# Reading a minibinder interface on a DUF6265 domain

The chemical problem at this site was how to cover a surface of strands and loops on which small hydrophobic patches lie among arginines, lysines and aspartates. A binder had to bury the greasy parts while leaving the charges either paired or wet. The target was a DUF6265 domain-containing protein from Myxococcia, and the binder was a helical miniprotein of 71 residues.

Target sequence: MQLAGLLVLILAAPAAPLPDKVSQLQWLAGAWEGDDGGTWNEEVWAAPRGGLMLAYHRDTRQGRAVGFEFLRIEETPAGLVYRPLPGGHAGTDFKLVEAGPGRAVFESGLEFPRRVLYWREGETLHARIEGTRAGKPASKEWVWRPVASDRKTAR

Starting binder: MKYTLEEMYAIAEEAKKNLENLKDVLEELFTENGYMLYLGEALIFAESSEEFTGKEIVQAGVDFYNKYYKQ

A model of the two together, with the target as the first chain:
Amino acid sequence: MQLAGLLVLILAAPAAPLPDKVSQLQWLAGAWEGDDGGTWNEEVWAAPRGGLMLAYHRDTRQGRAVGFEFLRIEETPAGLVYRPLPGGHAGTDFKLVEAGPGRAVFESGLEFPRRVLYWREGETLHARIEGTRAGKPASKEWVWRPVASDRKTAR
Amino acid sequence: MKYTLEEMYAIAEEAKKNLENLKDVLEELFTENGYMLYLGEALIFAESSEEFTGKEIVQAGVDFYNKYYKQ
């Protein structure tokens, strides 16, 4: 059992070179949606351009917005940085720390969220945040599909 | 405001018995108190673990409001 997880215990995850251009995150671009127990989520990422990817996130319940956030991913001399603007206000920066085909992990110094993760599985986009709050592990994961109008344009 | 914070904590704590009910209750509490744009933050913790108390869940939304929306 523990030795079945030996690689997990001792792996400092040596990485292939991390992406440093937003064009390497083209797989994230698109309009994404999902229904999460009666909360409708929408997250829209514009195509990478000019060293930026711009985005927004909106949660809706029963026809009313219950949260929103602007976001960007920006090329910097230190690498790619995920910069959320919760409720339109400056938040904490998250640096890209892991990546792979259709996958990116950004990390901050916060307790929560400490990490923001995105990955593709087929046509879906998964998003996850994780960390600790009040001394307890906390996480939230979303599974999104392309917005229905985008799917319909493929007919 | 329709609910005091203490009322919100207690109502959320009772509603924790059923996650779907908790989400609807949180929506009611936050909407009626004019807090609807930070309900999403409370929902994150409501869905994360059963170990978070009703106070901790409500306070996550209130803390988000105070940090970003304060008046």

All structures and binding effects described here were computed, so however plausible they look, they remain unmeasured predictions.

At the start, the binder's helix 2 lay by target Arg61 and Gln62. Its helix 3 ran from target Val66 to Phe112 and Lys140, and its helix 4 reached target Arg133 and the loop around His89. Each mutant was compared with the working design, meaning the best so far, and every substitution was in the binder.

## Helix 3 and its neighbours

With Leu39→Phe, Glu47→Ala and Phe64→Tyr, the binder was predicted to bind far less tightly, and the starting design stayed in place. Binder Leu39 had packed against target Val66, Glu47 had formed a salt bridge with target Lys140, and Phe64 had rested on target Pro86. No reliable complex emerged, so added bulk, the missing charge and the new hydroxyl all remained suspects.

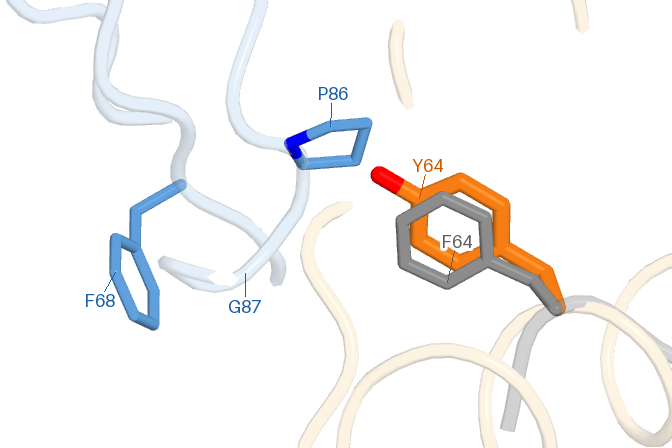
Phe64→Tyr laid onto the earlier pose near target Phe68, Pro86 and Gly87, with the old side chain gray, the new one orange and target residues blue. These views use one predicted model apiece and draw its polar contacts as dashes; the text goes by what most predictions agree on, which may be fewer bonds.

The Leu43→His, Glu47→Tyr mutant showed a large loss in predicted affinity and was dropped. Its placement was too uncertain to read. Binder Leu43 had only grazed target Thr39 and Arg61, while tyrosine at 47 could not replace the charge pairing with target Lys140. That pairing may have outweighed the repulsion between binder Glu47 and nearby target Asp36.

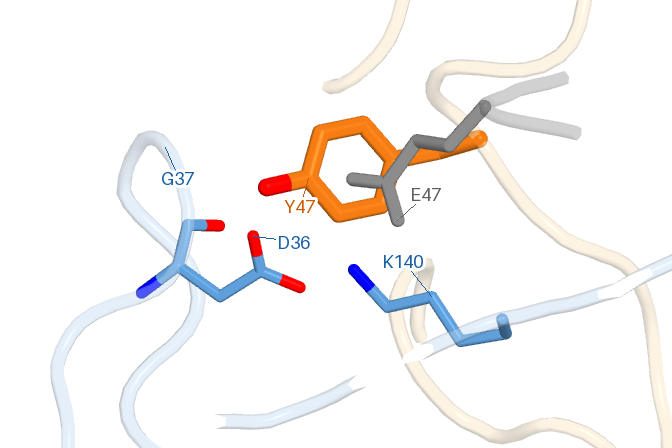
Glu47→Tyr laid onto the earlier pose beside target Asp36, Gly37 and Lys140.

The Glu20→Ala, Leu43→Glu, Phe64→Met mutant and the working design were predicted to bind about equally, so nothing was carried forward. Glutamate at 43 skimmed target Thr39 and Arg61 as leucine had, and alanine at 20 gave up a faint touch on target Gly37. Met64 made no lasting contact, and binder Tyr68 and Tyr69 lost contacts with the target's His89 loop. This part of helix 4 apparently had some slack.

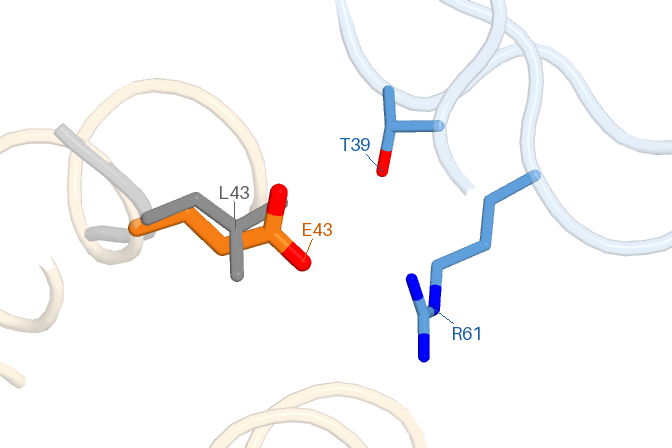
Leu43→Glu next to target Thr39 and Arg61.

## The patch around target Phe112 and Arg133

Under Lys23→Tyr, Phe45→Asp and Ser48→Val, the modelled interface became far weaker, and the mutant was set aside. No dependable pose was found. Binder Phe45 had nestled against target Phe112, Arg133 and Ala138, where a short carboxylate would probably be a poor stand-in for a ring. Valine also lacked the hydroxyl with which binder Ser48 could hydrogen-bond to the backbone of target Ser139. Binder Lys23 had been peripheral.

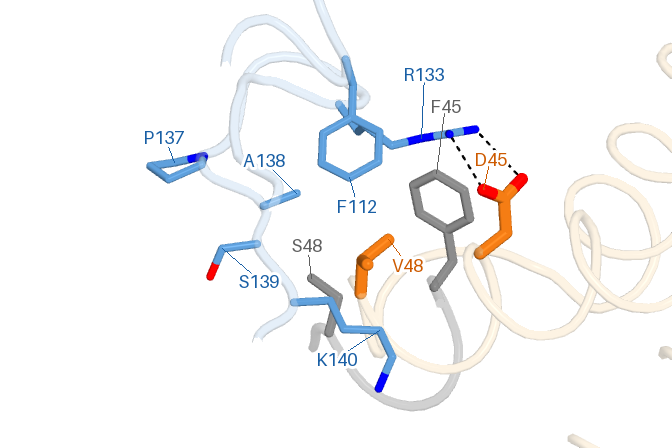
Ser48→Val and Phe45→Asp among target Phe112, Arg133, Ala138, Ser139 and Lys140.

Making Phe52→Leu, Tyr68→Phe and Tyr69→Ser compromised predicted binding, so the working design stood. Binder Phe52 had spanned target Arg133, Lys136 and Ala138, whereas leucine reached only the arginine. Phe68 kept the packing on target Pro86 and His89 but lost the backbone hydrogen bond, and Ser69 let go of target Gly87. New packing on target Trp142 and Lys140 evidently did not compensate.

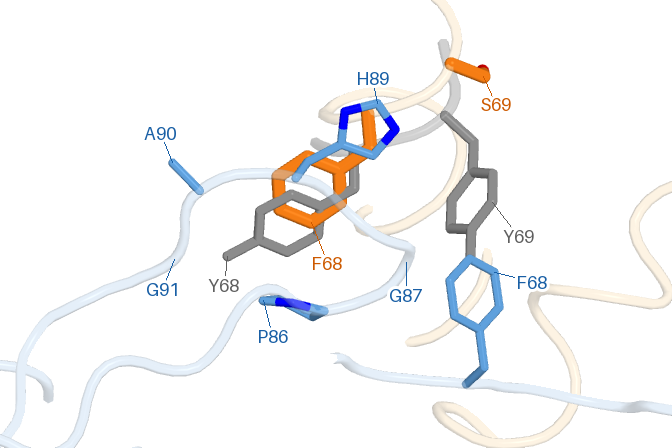
Tyr68→Phe and Tyr69→Ser by target Phe68, Pro86, Gly87 and His89.

With Leu37→Gly, Phe45→Asp and Phe52→Gln, the binder appeared much weaker in the prediction, and none of these was kept. Binder Leu37 had covered target Ala65 and Phe68, while the two phenylalanines had shared target Arg133 and Ala138. Stripping hydrophobic surface from both regions plausibly explained why no convincing complex formed.

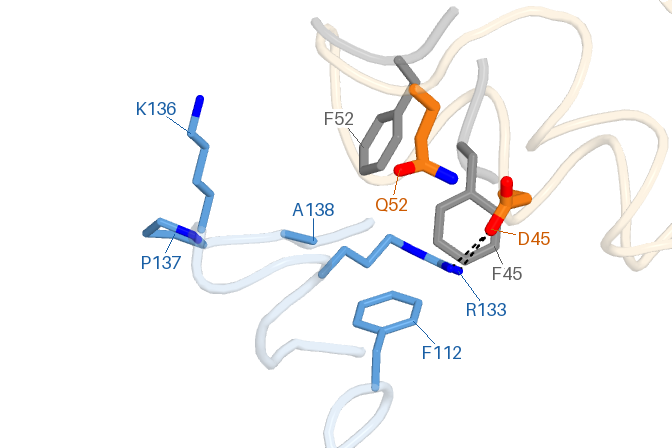
Phe52→Gln and Phe45→Asp near target Phe112, Arg133, Lys136 and Ala138.

The Glu47→Leu, Phe52→Tyr, Ala60→Leu mutant suffered a steep fall in computed affinity and was discarded. Again the salt bridge to target Lys140 was forfeited. The hydroxyl at 52 and the larger side chain at 60, both near target Arg133, might also have crowded the site, but there was no trustworthy pose to check.

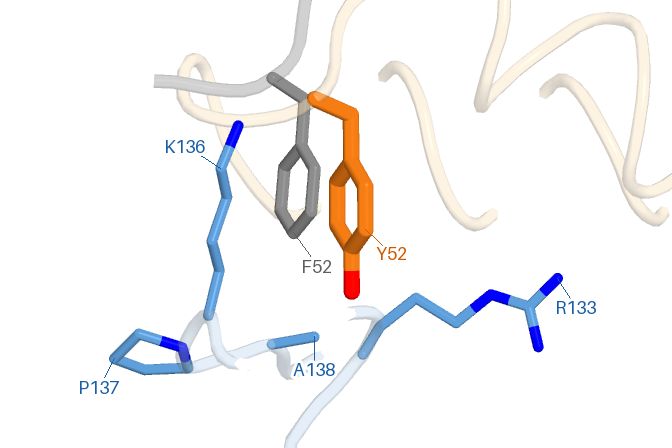
Phe52→Tyr beside target Arg133, Lys136, Pro137 and Ala138.

## The strands around target Arg61 and Val66

Against the working design, the Leu39→Phe, Leu43→Gly mutant was predicted to bind far more weakly and was not retained. Its docking was unresolved. A rigid ring may have fitted target Val66 less well than leucine did, and glycine, which favors flexibility, could have loosened the binder's helix 3.

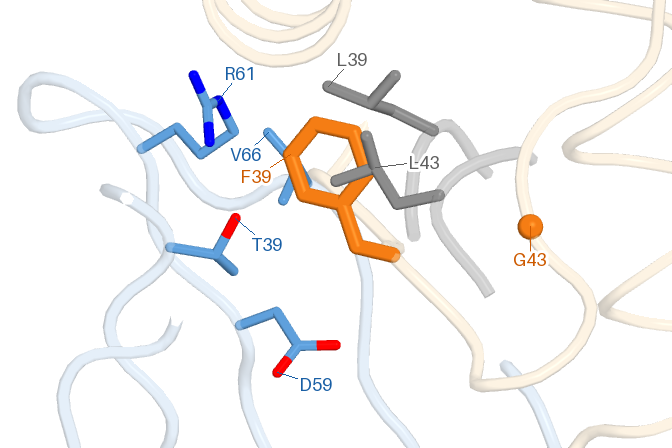
Leu39→Phe and Leu43→Gly laid onto the earlier pose by target Thr39, Asp59, Arg61 and Val66.

Under Lys23→Ser, Leu39→Lys and Glu51→Leu, the predicted interface weakened greatly, leaving the working design unchanged. Lysine put a charge where binder Leu39 had met nonpolar target Val66, a likely liability. Binder Glu51 had hydrogen-bonded to target Lys136 through backbone, so the effect of replacing its side chain was less obvious. No settled pose was available to distinguish these effects.

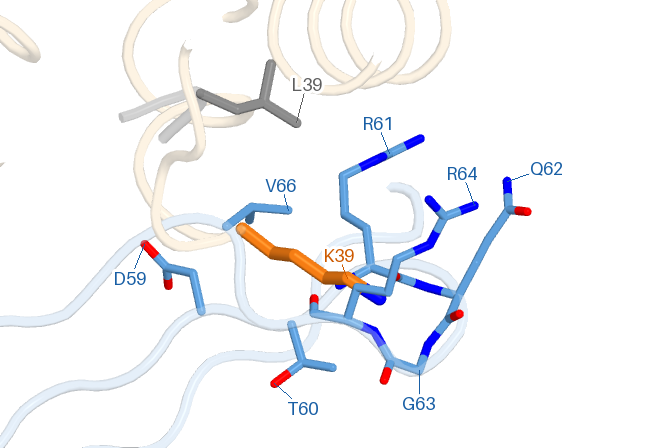
Leu39→Lys laid onto the earlier pose near target Asp59, Arg61, Arg64 and Val66.

Making Lys23→Phe and Thr31→Phe improved predicted binding, and this mutant became the working design. Both helix 2 positions had scarcely reached the target. Now Phe23 packed on target Arg61 and Phe31 on target Arg64, although binder Asp24 lost its salt bridge to that first arginine. Aromatic rings can lie against arginine's flat guanidinium group and aliphatic stem, which may explain the gain, though neither substitution was tested alone.

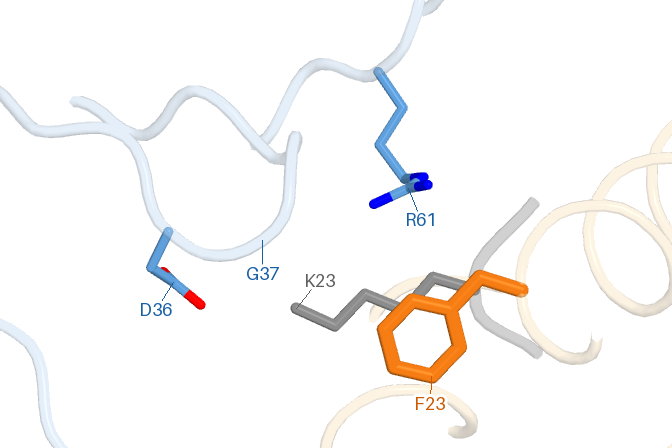
Lys23→Phe beside target Asp36, Gly37 and Arg61.

With Phe23→Tyr, Glu51→Asp and Tyr69→Phe, the binder was expected to hold far less tightly, and the mutant was dropped. Tyr23 only brushed target Arg61, the shorter Asp51 lost the hydrogen bond to target Lys136, and Phe69 kept target Gly87 but not His89. Binder Ile44 and Phe45 also came off target Phe112, despite new packing on target Trp142 and Lys140. Conservative substitutions had apparently disturbed packing well beyond their own positions.

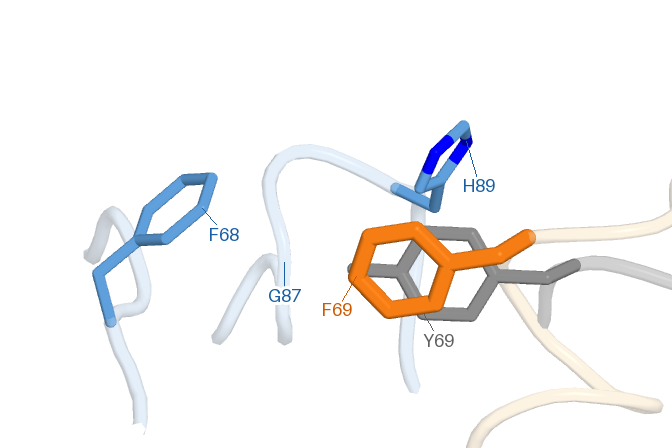
Tyr69→Phe near target Phe68, Gly87 and His89.

The Gly40→Gln, Lys67→Asn mutant showed essentially no change in predicted affinity and was not adopted. Gln40 preserved the backbone hydrogen bond to target Val66 and added packing on target Asp59 and Val66, while binder Leu39 gained its own backbone bond to that valine. Asn67 lost faint contacts with target Thr92 and Leu110, and binder Tyr68 lost its bond to target His89. Gains and losses may have cancelled.

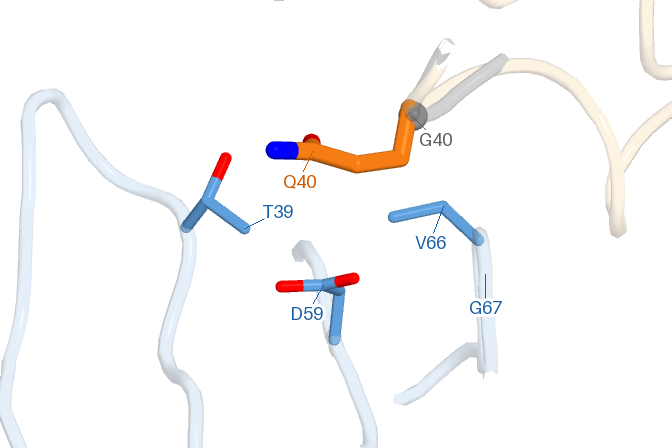
Gly40→Gln among target Thr39, Asp59, Val66 and Gly67.

Next to the working design, the Asp24→Asn, Glu27→Arg, Leu43→Arg mutant was a far weaker predicted binder and was set aside. Binder Glu27 had hydrogen-bonded to target Gln62, which Asp24 had just touched. Removing two acids and adding two arginines near target Arg61 probably created repulsion, though no credible pose was obtained to confirm it.

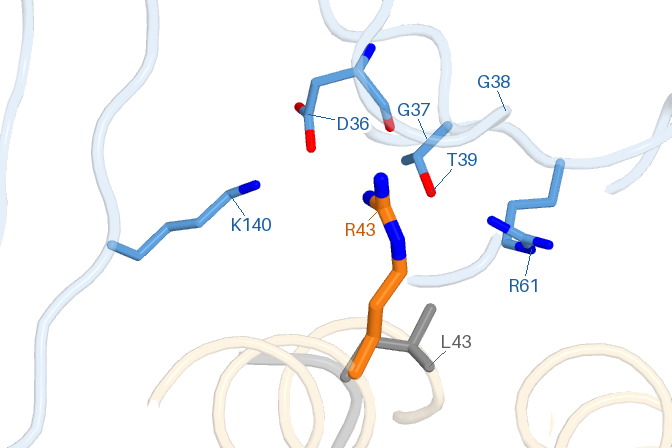
Leu43→Arg laid onto the earlier pose near target Asp36, Thr39, Arg61 and Lys140.

## Binder Phe45 and the flanking contacts

Under Phe23→Tyr, Phe45→Trp and Tyr68→Gly, the computed interface became much weaker, with no secure placement, and the working design remained. Tryptophan may have been too large for the space by target Phe112, Arg133 and Ala138. Glycine also removed the ring that had lain on target Pro86 and His89, and position 23 acquired a hydroxyl beside target Arg61.

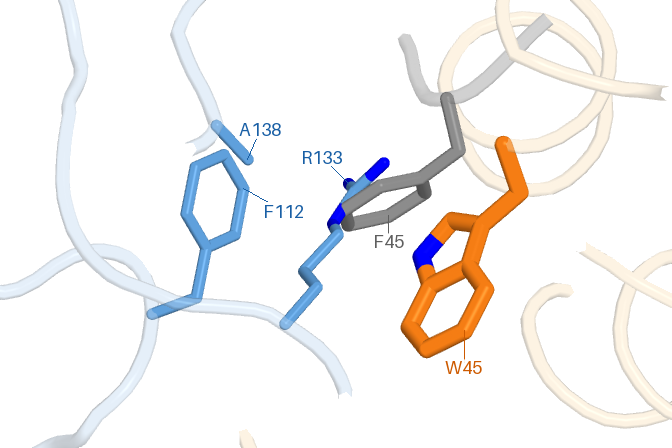
Phe45→Trp against target Phe112, Arg133 and Ala138.

Making Leu39→Lys and Phe45→Tyr severely compromised predicted binding, so neither was kept. The charge facing target Val66 could have been enough, or the hydroxyl might have been hard to accommodate near target Phe112. The complex was too uncertain to tell.

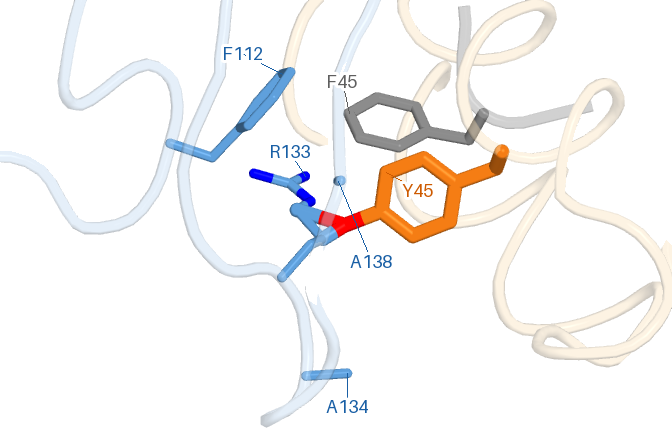
Phe45→Tyr near target Phe112, Arg133, Ala134 and Ala138.

## The target's Val66 strand and His89 loop

With Phe23→Lys, Gly40→Gln and Gln59→Lys, the binder was predicted to bind more tightly and became the working design. The pose shifted, and neither lysine held a steady contact, ending the ring's packing on target Arg61 and a faint touch on target Arg133. Gln40 again packed on target Asp59 and Val66, and binder Leu39 added its backbone bond. Binder Ile44 traded target Phe112 for Trp142, while binder Phe45 left target Arg133 and binder Glu27 lost its bond to target Gln62. Since Gln40 had also appeared in a neutral mutant, any benefit from it seemed to depend on context.

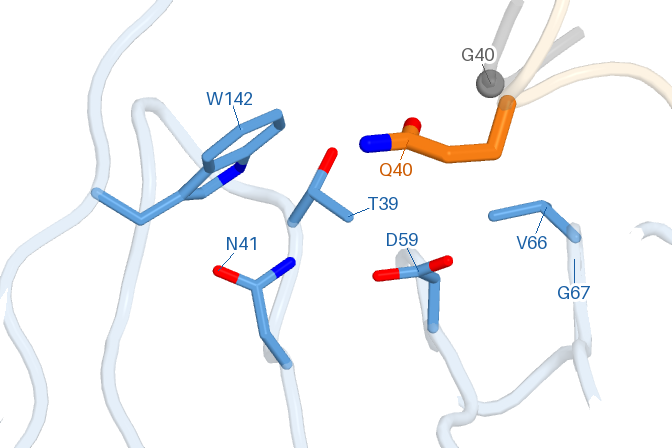
Gly40→Gln by target Thr39, Asn41, Asp59, Val66 and Trp142.

The Ala12→Val, Met36→Gly, Phe64→Leu mutant gained predicted affinity and was carried forward. Val12 stayed clear of the target. Gly36 gave up packing on target Arg64 and only grazed target Ala65 and Val66, while Leu64 lost the contacts with target Pro86 and His89. Meanwhile, binder Phe31 reached target Val66, binder Glu27 regained target Gln62, and a like-charge approach between binder Glu41 and target Glu69 disappeared. The substituted residues' own contacts did not explain the gain; the binder may simply have seated better.

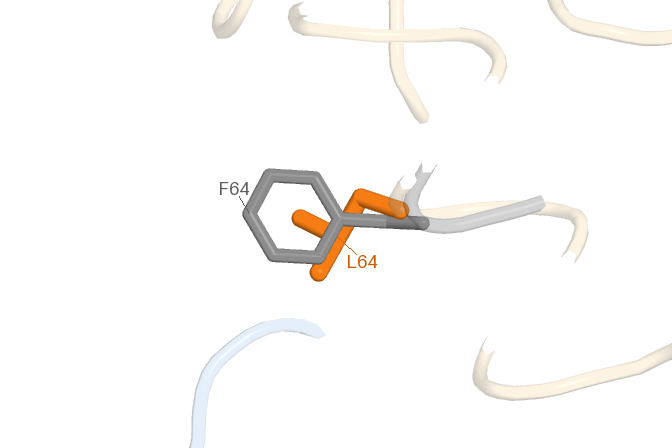
Phe64→Leu with the old binder laid onto the new pose, where no target residue is close enough to be drawn.

## What the predictions favor

That mutant was the best overall, with a confidently modelled interface and far better predicted binding than the start. It carried Ala12→Val, Thr31→Phe, Met36→Gly, Gly40→Gln, Gln59→Lys and Phe64→Leu.

Final binder: MKYTLEEMYAIVEEAKKNLENLKDVLEELFFENGYGLYLQEALIFAESSEEFTGKEIVKAGVDLYNKYYKQ

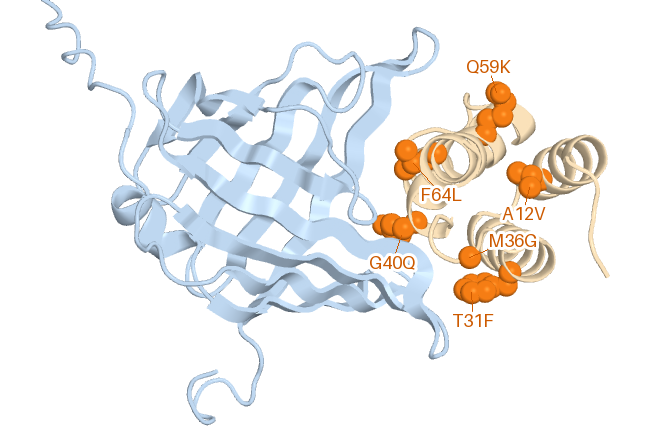
The whole final complex, with the target pale blue, the binder pale orange and side chains that differ from the start as orange spheres.

The predictions favored a close fit around target Val66. On the binder, that meant an aromatic ring at 31 over target Arg64 and Val66, leucines at 37 and 39, and glutamine at 40, with backbone hydrogen bonds from 39 and 40. Phenylalanines at 45 and 52 covered target Phe112 and Arg133, with binder Glu51 against target Lys136. Acids were favored at 27, paired with target Arg61 and Arg64, and at 47, paired with target Lys140. Binder Tyr68 still touched target His89, but position 64 did not need a ring, and 23 accepted lysine or phenylalanine.

Because substitutions always came in groups, the warnings describe patterns rather than isolated causes. The predictions argued against a ring or positive charge at binder position 39, loss of the acid at 47, replacement of either Phe45 or Phe52, tyrosine at 23, and arginines at 27 and 43 facing the target's own.